Researcher: The target is a phasin family protein from Dyella: MTKSQAAAPNGNIQAMSELARQSLTAMSGAYAAWLQDAGKVQAETVRFLNERFEKDMDLLTQFAHCRRPEEIAALQSKAFAALVSDYARESQTLFGLLGSLSTHGIERIQKLAVPPSPR

The starting minibinder is: MSKSEKISLYLINKAFGTDTTLFFEISKASALLSNAEEEEEEEDDEESSEETSELIEEAAEDLVEIAEENREENEEAAEEAAEEALEEED

The predicted pose of the binder on its target:
Amino acid sequence: MTKSQAAAPNGNIQAMSELARQSLTAMSGAYAAWLQDAGKVQAETVRFLNERFEKDMDLLTQFAHCRRPEEIAALQSKAFAALVSDYARESQTLFGLLGSLSTHGIERIQKLAVPPSPR
Amino acid sequence: MSKSEKISLYLINKAFGTDTTLFFEISKASALLSNAEEEEEEEDDEESSEETSELIEEAAEDLVEIAEENREENEEAAEEAAEEALEEED
């Protein structure tokens, strides 16, 4: 019934207890980082919607100055290329933001979930 | 996916629909102008240009109204999304 073997485990228990607190803190920090990244998705979405609205107004202003069908065709070709490019870029931007959300959560958990060395 | 992410995708899809609607309507106006020019090639170019200007300006005004209605709807949806995000933080 001696606690002498527990003396070294008592020091290890304090280290394990601090690792547990660090894990909980990191999990709480990962959640907070996730919320900030989710806010980035909303902010980027609003930014993109405003960009598209401004470009739509530019398109319509230019359209109002066209007088020949060939002028309209040239305008649409240019505007369509920009539209495709904008949506492709926005898709890549959003995938990057969503990927960051997943990576941040995984990295913080993996960083704290260092397995005990069996050696 | 979270509600916020679903609302963001919805807003982007809606913006895409508005963009394609604008392109379709402009293409329709272009086709109408091409047909009118073929049928009235004997007319004075100045008179045809005035009719073309009036048609285009009227179409542009209609399309501006559509884009503005979409912007207003997007602002309302973005405000709703912001309110839901705040509720989730509680």

Modeller: All the structures and outcomes here are computed predictions, not laboratory measurements.

Researcher: What does F16I/F23Y/I56L do to the binder?

Modeller: It ranks far worse than the starting design, which remains the parent, meaning the best design so far. In the binder's first helix, Phe16 lies against target Leu83 and Tyr87, and Phe23 against a patch including Gln76 and Phe80. Ile56, in its second helix, meets target Ala64 and Arg67. The variant cannot be placed reliably, and no single change can be blamed.

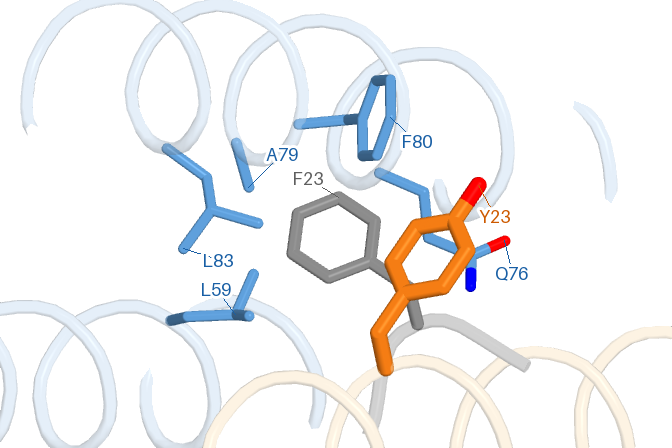
F23Y near target Gln76, Phe80 and Leu83, with the old side chain gray, the new one orange and target residues blue. Only one of the repeated predictions is pictured each time, with dashes for its possible hydrogen bonds; a bond that most other predictions lack is treated as absent in the text.

Researcher: How about F16N/D19S?

Modeller: That falls far behind, with no dependable binding position. The parent's Asp19 forms a salt bridge to target Arg52 and a hydrogen bond to Tyr87. Removing its charge along with the nearby binder ring may undermine this whole patch.

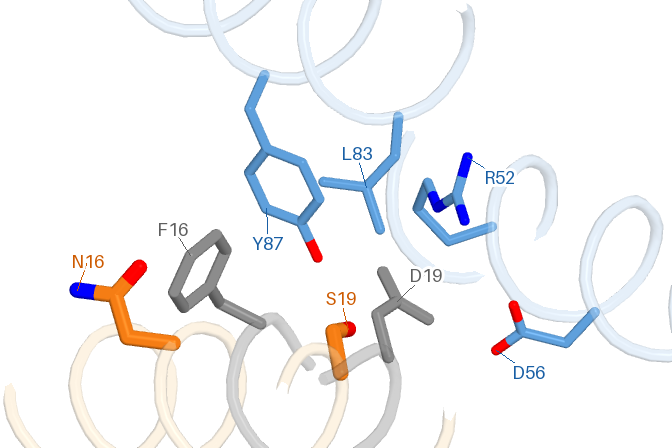
F16N/D19S overlaid on the parent's pose, beside target Arg52, Leu83 and Tyr87.

Researcher: And D19N/I26V?

Modeller: It is predicted to diminish binding sharply, and its placement is uncertain. Asparagine keeps roughly aspartate's shape but cannot form the salt bridge, while valine shortens binder Ile26, which rests against target Leu59, Leu60 and Phe63. Either loss could matter.

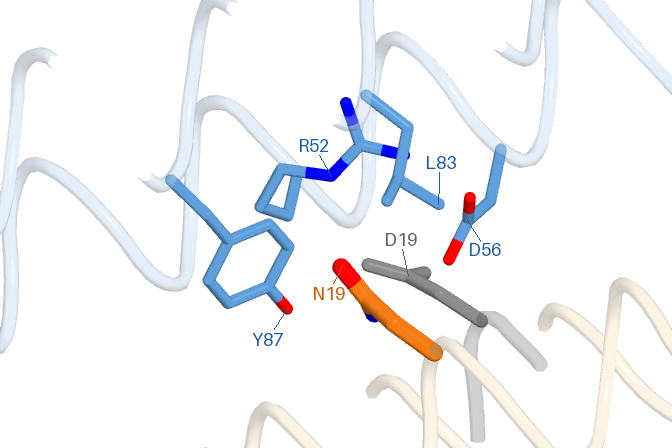
D19N overlaid on the parent's pose, near target Arg52, Asp56 and Tyr87.

Researcher: What happens with R71H?

Modeller: It ranks better and becomes the parent. Arg71, in the binder's second helix, leans on target Phe53. Histidine keeps that contact and also touches and hydrogen-bonds to target Asn50. A compact polar ring plausibly suits a spot where an aromatic group adjoins an amide.

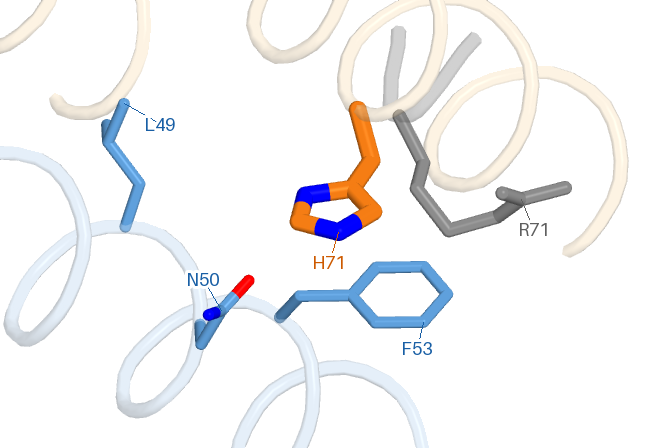
R71H beside target Leu49, Asn50 and Phe53.

Researcher: Where does M1S/E75Q/A78L land?

Modeller: It comes out ahead, so all three changes carry forward. Binder residue 1 has no stable contact before or after, and residue 75 only grazes target Asn50. Binder Leu78 brushes target Leu49 as well as Val46, and the binder's unchanged Asn74 settles against Leu49. Better cover of this nonpolar patch may help, though no change is isolated.

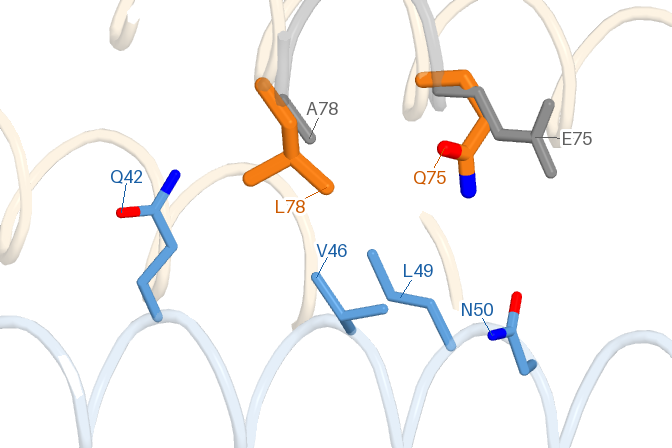
E75Q/A78L near target Val46, Leu49 and Asn50.

Researcher: What about A60N?

Modeller: It ranks about level, and the parent stays. Both side chains sit against target Phe63 and Ala64, so this binder position seems to accept a somewhat larger, polar group without benefiting.

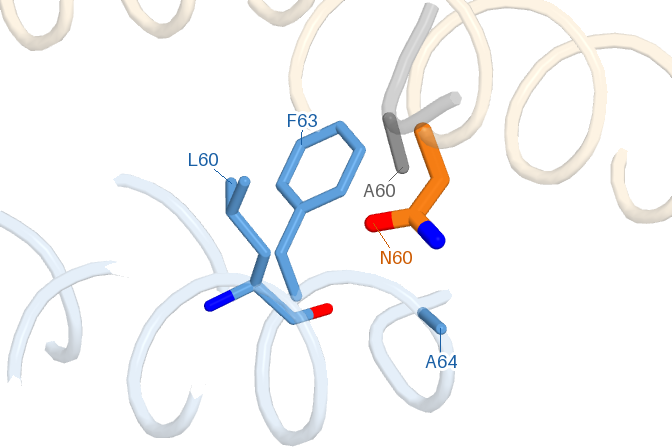
A60N beside target Leu60, Phe63 and Ala64.

Researcher: How does D19E/L22F/A60V fare?

Modeller: It ranks worse and is dropped. Each larger residue keeps its predecessor's partners, including the salt bridge to target Arg52, but target Arg67 loses contact with binder Ser53 and its salt bridge with binder Glu57. The added bulk may disturb how the helices sit.

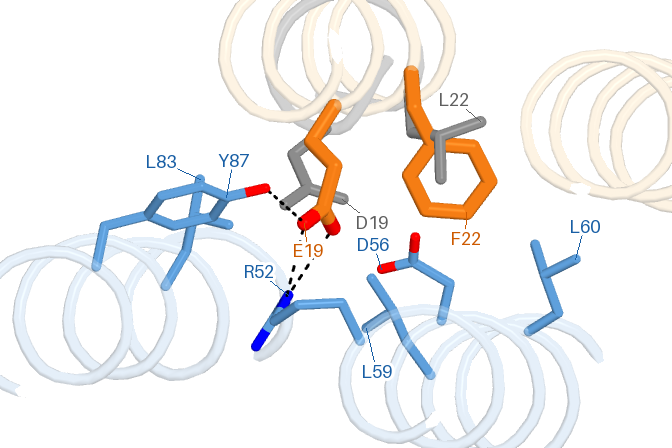
D19E/L22F near target Arg52, Asp56, Leu60 and Tyr87.

Researcher: And A67T/L78A?

Modeller: The ranking hardly moves, so neither is kept. Binder Thr67 makes firmer contact with target Phe53 than alanine does, while binder Asn74 loses target Leu49. The effects may cancel or both be small, which leaves the value of binder Leu78 unsettled.

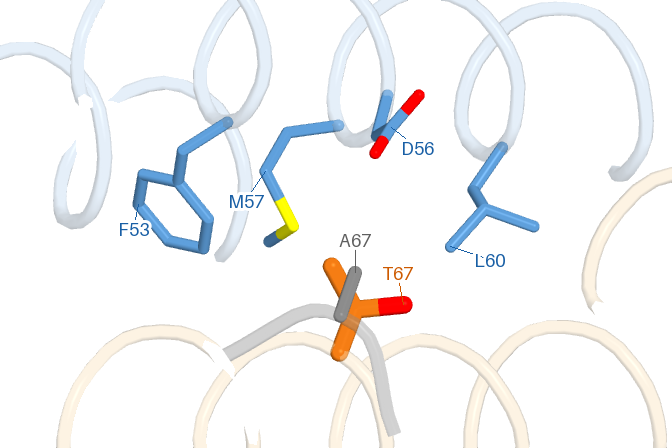
A67T near target Phe53 and Met57, with the parent overlaid on the variant's pose.

Researcher: What comes of F23N/S53A?

Modeller: The pair is predicted to boost binding and gives the new parent. Binder Asn23 gives up the ring's contacts with target Ala79 and Leu83 but still meets Phe80, and it hydrogen-bonds to target Gln76 through its side chain where Phe23 uses its backbone. Binder Ala53 stays against target Arg67 without serine's hydrogen bond, and binder Ser30 gains a hydrogen bond to the backbone of target Pro69. Pairing amide with amide may help, but either change could be responsible.

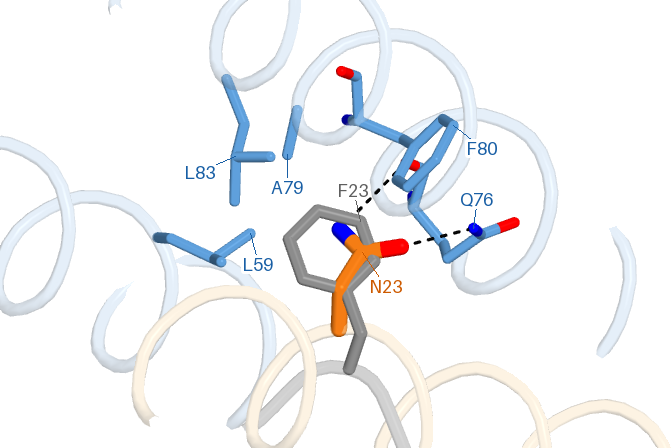
F23N beside target Gln76, Ala79, Phe80 and Leu83.

Researcher: What about E5I/L33V/L55H?

Modeller: It comes out far behind, without a trustworthy arrangement. The parent's Glu5 touches target Leu98 and Leu101, its Leu33 touches target Pro69, and its Leu55 has no stable target partner. All three replacements tend to favor helices less, so the binder's own fold might suffer.

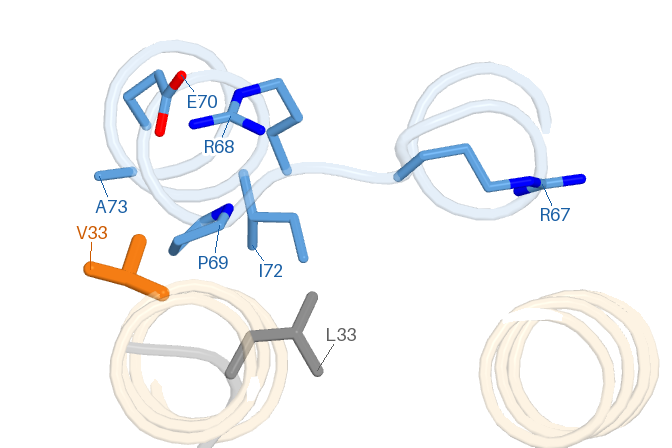
L33V overlaid on the parent's pose, near target Arg68, Pro69 and Ile72.

Researcher: How does T20M/E68Q/A81L compare?

Modeller: It roughly ties with the parent and is not kept. Binder Met20 reaches target Phe80 and Leu83, whereas threonine only skims Leu83. Binder residue 68 stays on target Phe53, and residue 81 still hardly reaches target Gln42. The extra nonpolar contact brings no net gain.

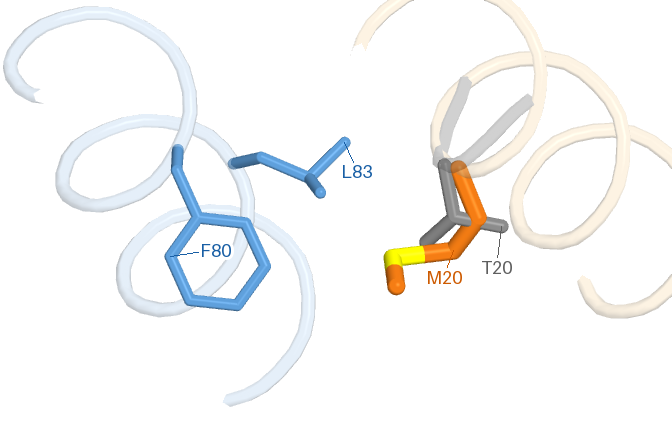
T20M beside target Phe80 and Leu83.

Researcher: And A82V?

Modeller: It makes no real difference. Either binder side chain only grazes target Gln42, so the position is probably too peripheral for this small enlargement to count.

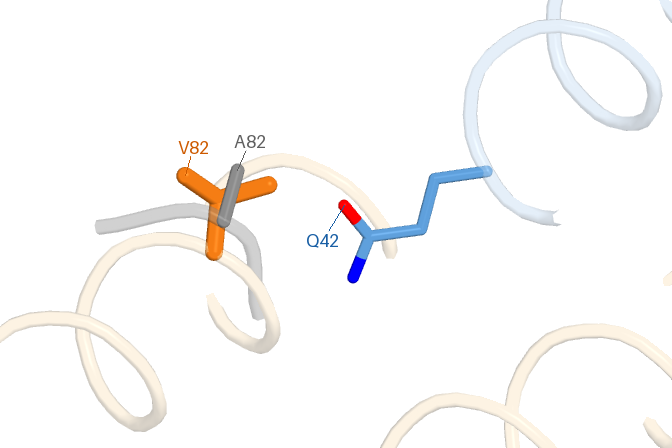
A82V near target Gln42.

Researcher: What does E5Y/N74M do?

Modeller: It is predicted to diminish binding, so the parent stands. Binder Tyr5 keeps target Leu98 but loses Leu101, and binder Met74 meets target Leu49 just as asparagine does. The distant salt bridge from binder Glu57 to target Arg67 also disappears, for no evident reason.

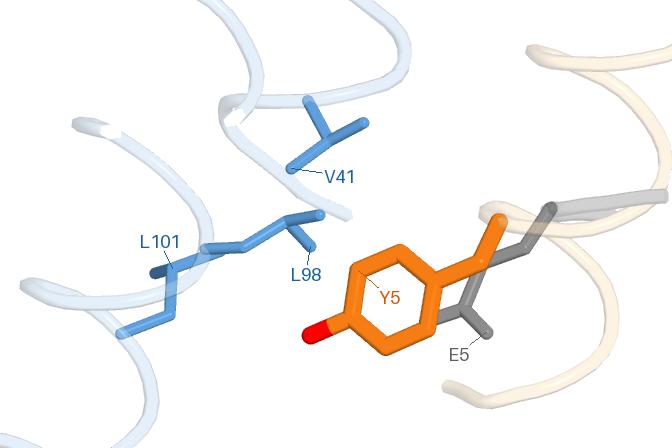
E5Y near target Val41, Leu98 and Leu101, with the parent overlaid on the variant's pose.

Researcher: How about I26W alone?

Modeller: It ranks far worse. Tryptophan retains isoleucine's contacts with target Leu59, Phe63 and Gln76, adds Leu60, Ile72 and Leu75, and hydrogen-bonds to the Ile72 backbone. However, binder Ser27 parts from target Gln76, and binder Ser30 from target Pro69 and Ile72. The big ring may prop the next stretch of helix away, gaining contacts at its neighbors' expense.

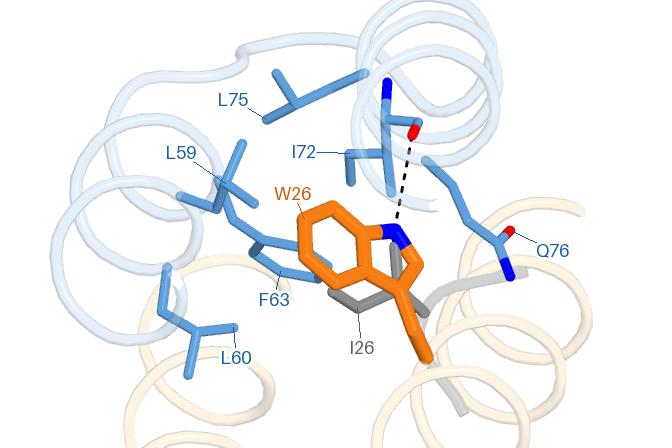
I26W among target Leu59, Phe63, Ile72 and Gln76.

Researcher: Where does D19E/L63K/A67G land?

Modeller: Far behind the parent. Binder Glu19 keeps aspartate's partners, but binder Lys63 loses leucine's contact with target Leu60, binder Gly67 has no stable contact, and the whole binder shifts. A charge facing a nonpolar surface and a flexible glycine within a helix are both plausible causes.

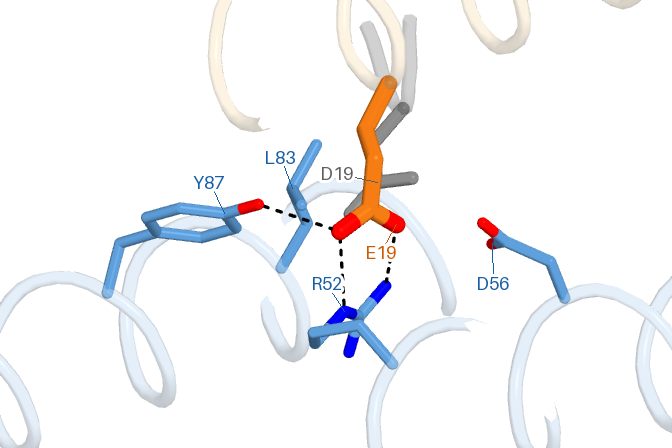
D19E beside target Arg52, Asp56, Leu83 and Tyr87.

Researcher: And D19S/A29S/I56V?

Modeller: That ranks worse and is set aside. Binder Ser19 hydrogen-bonds to target Arg52 and Asp56, removing the like-charge pairing with Asp56 but sacrificing the salt bridge and the bond to target Tyr87. Binder Ser29 stays on target Phe63, while binder Val56 no longer reaches target Arg67. Easing the repulsion apparently does not repay the combined losses.

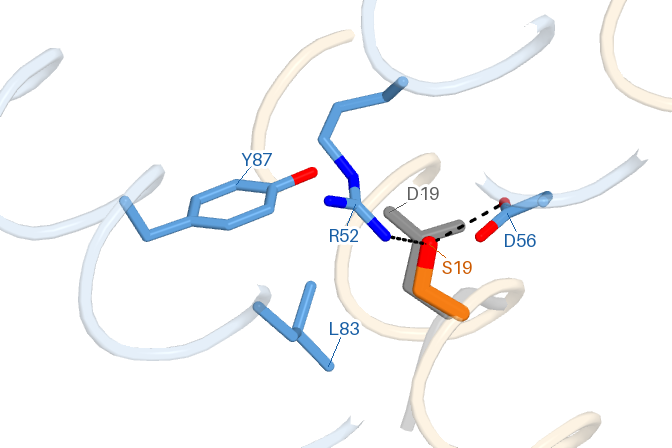
D19S beside target Arg52, Asp56, Leu83 and Tyr87.

Researcher: What happens with S34E/T52V?

Modeller: It comes out about even and is not adopted. Binder residue 34 touches target Pro69 either way. Binder Val52 meets target Arg67 more fully than threonine does, but binder Ile56 loses that same partner, so the exchange may be neutral.

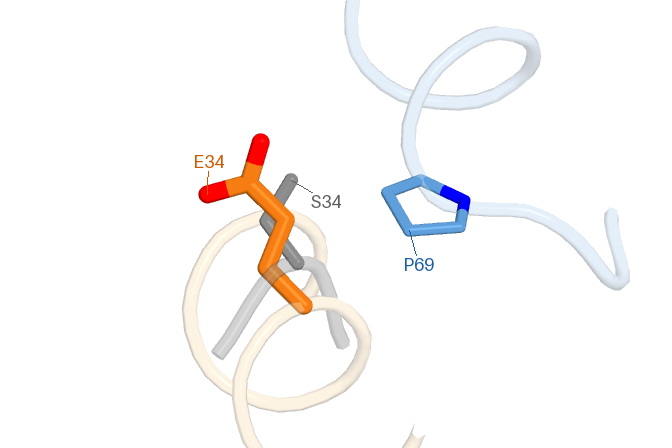
S34E beside target Pro69.

Researcher: How does E5V fare?

Modeller: Its rank is essentially unchanged, and the binder keeps Glu5. Valine only skims target Val41, Leu98 and Leu101, suggesting that glutamate's closer contact with the leucines is dispensable.

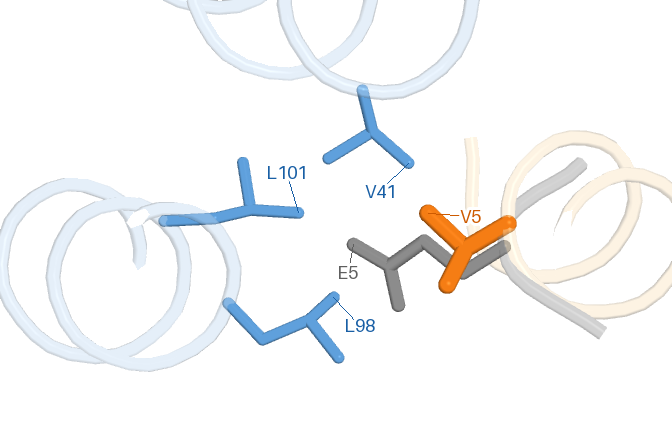
E5V near target Val41, Leu98 and Leu101.

Researcher: What about E68Q alone?

Modeller: It ranks alongside the parent, which stays. Glutamine lies against target Phe53 as glutamate does, so the charge at this binder position seems unimportant.

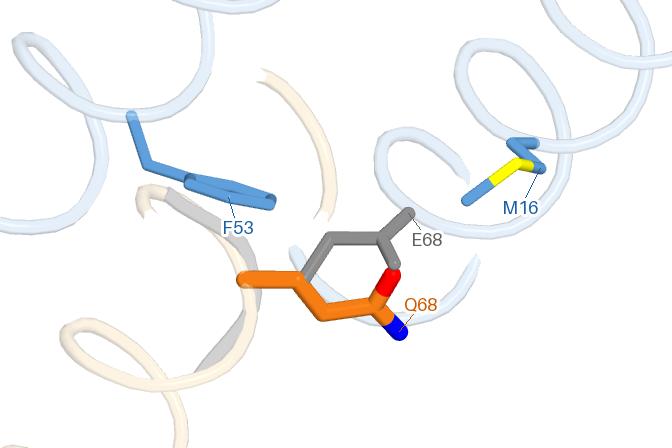
E68Q near target Met16 and Phe53, with the parent overlaid on the variant's pose.

Researcher: Which design is best overall?

Modeller: The one carrying M1S/F23N/S53A/R71H/E75Q/A78L. It ranks far better than the start, and its interface is predicted with confidence.

Its sequence is: SSKSEKISLYLINKAFGTDTTLNFEISKASALLSNAEEEEEEEDDEESSEETAELIEEAAEDLVEIAEENHEENQEALEEAAEEALEEED

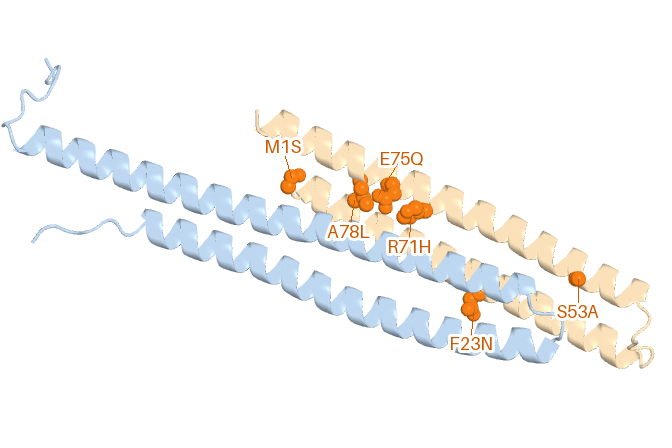
The final complex, with the target pale blue, the binder pale orange and side chains that differ from the start as orange spheres.

Researcher: What does this target want from a binder?

Modeller: The predictions favor two helices covering its nonpolar surface with mostly moderate side chains and well-placed polar groups. On the binder's first helix, that means Phe16 against target Tyr87, a short acid at 19 linking target Arg52 and Tyr87, and a medium aliphatic residue at 26 against target Leu59 and Phe63. Every variant replacing binder Phe16 or Asp19 falls behind, though always with other changes present. An amide at binder position 23, facing target Gln76, is favored together with alanine at 53.

On the binder's second helix, Ile56 and Leu63 cover target Phe63, Ala64 and Leu60. The clearest single gain is the polar ring of binder His71, which meets target Asn50 and Phe53. Binder positions 60, 68 and 82 tolerate the modest changes tried there alone.

The predictions argue against tryptophan at binder position 26 and, less certainly, against losing the charge at 19, adding one at 63 or putting glycine at 67. They favor side chains that fit while leaving their neighbors seated over bulk that merely touches more of the target.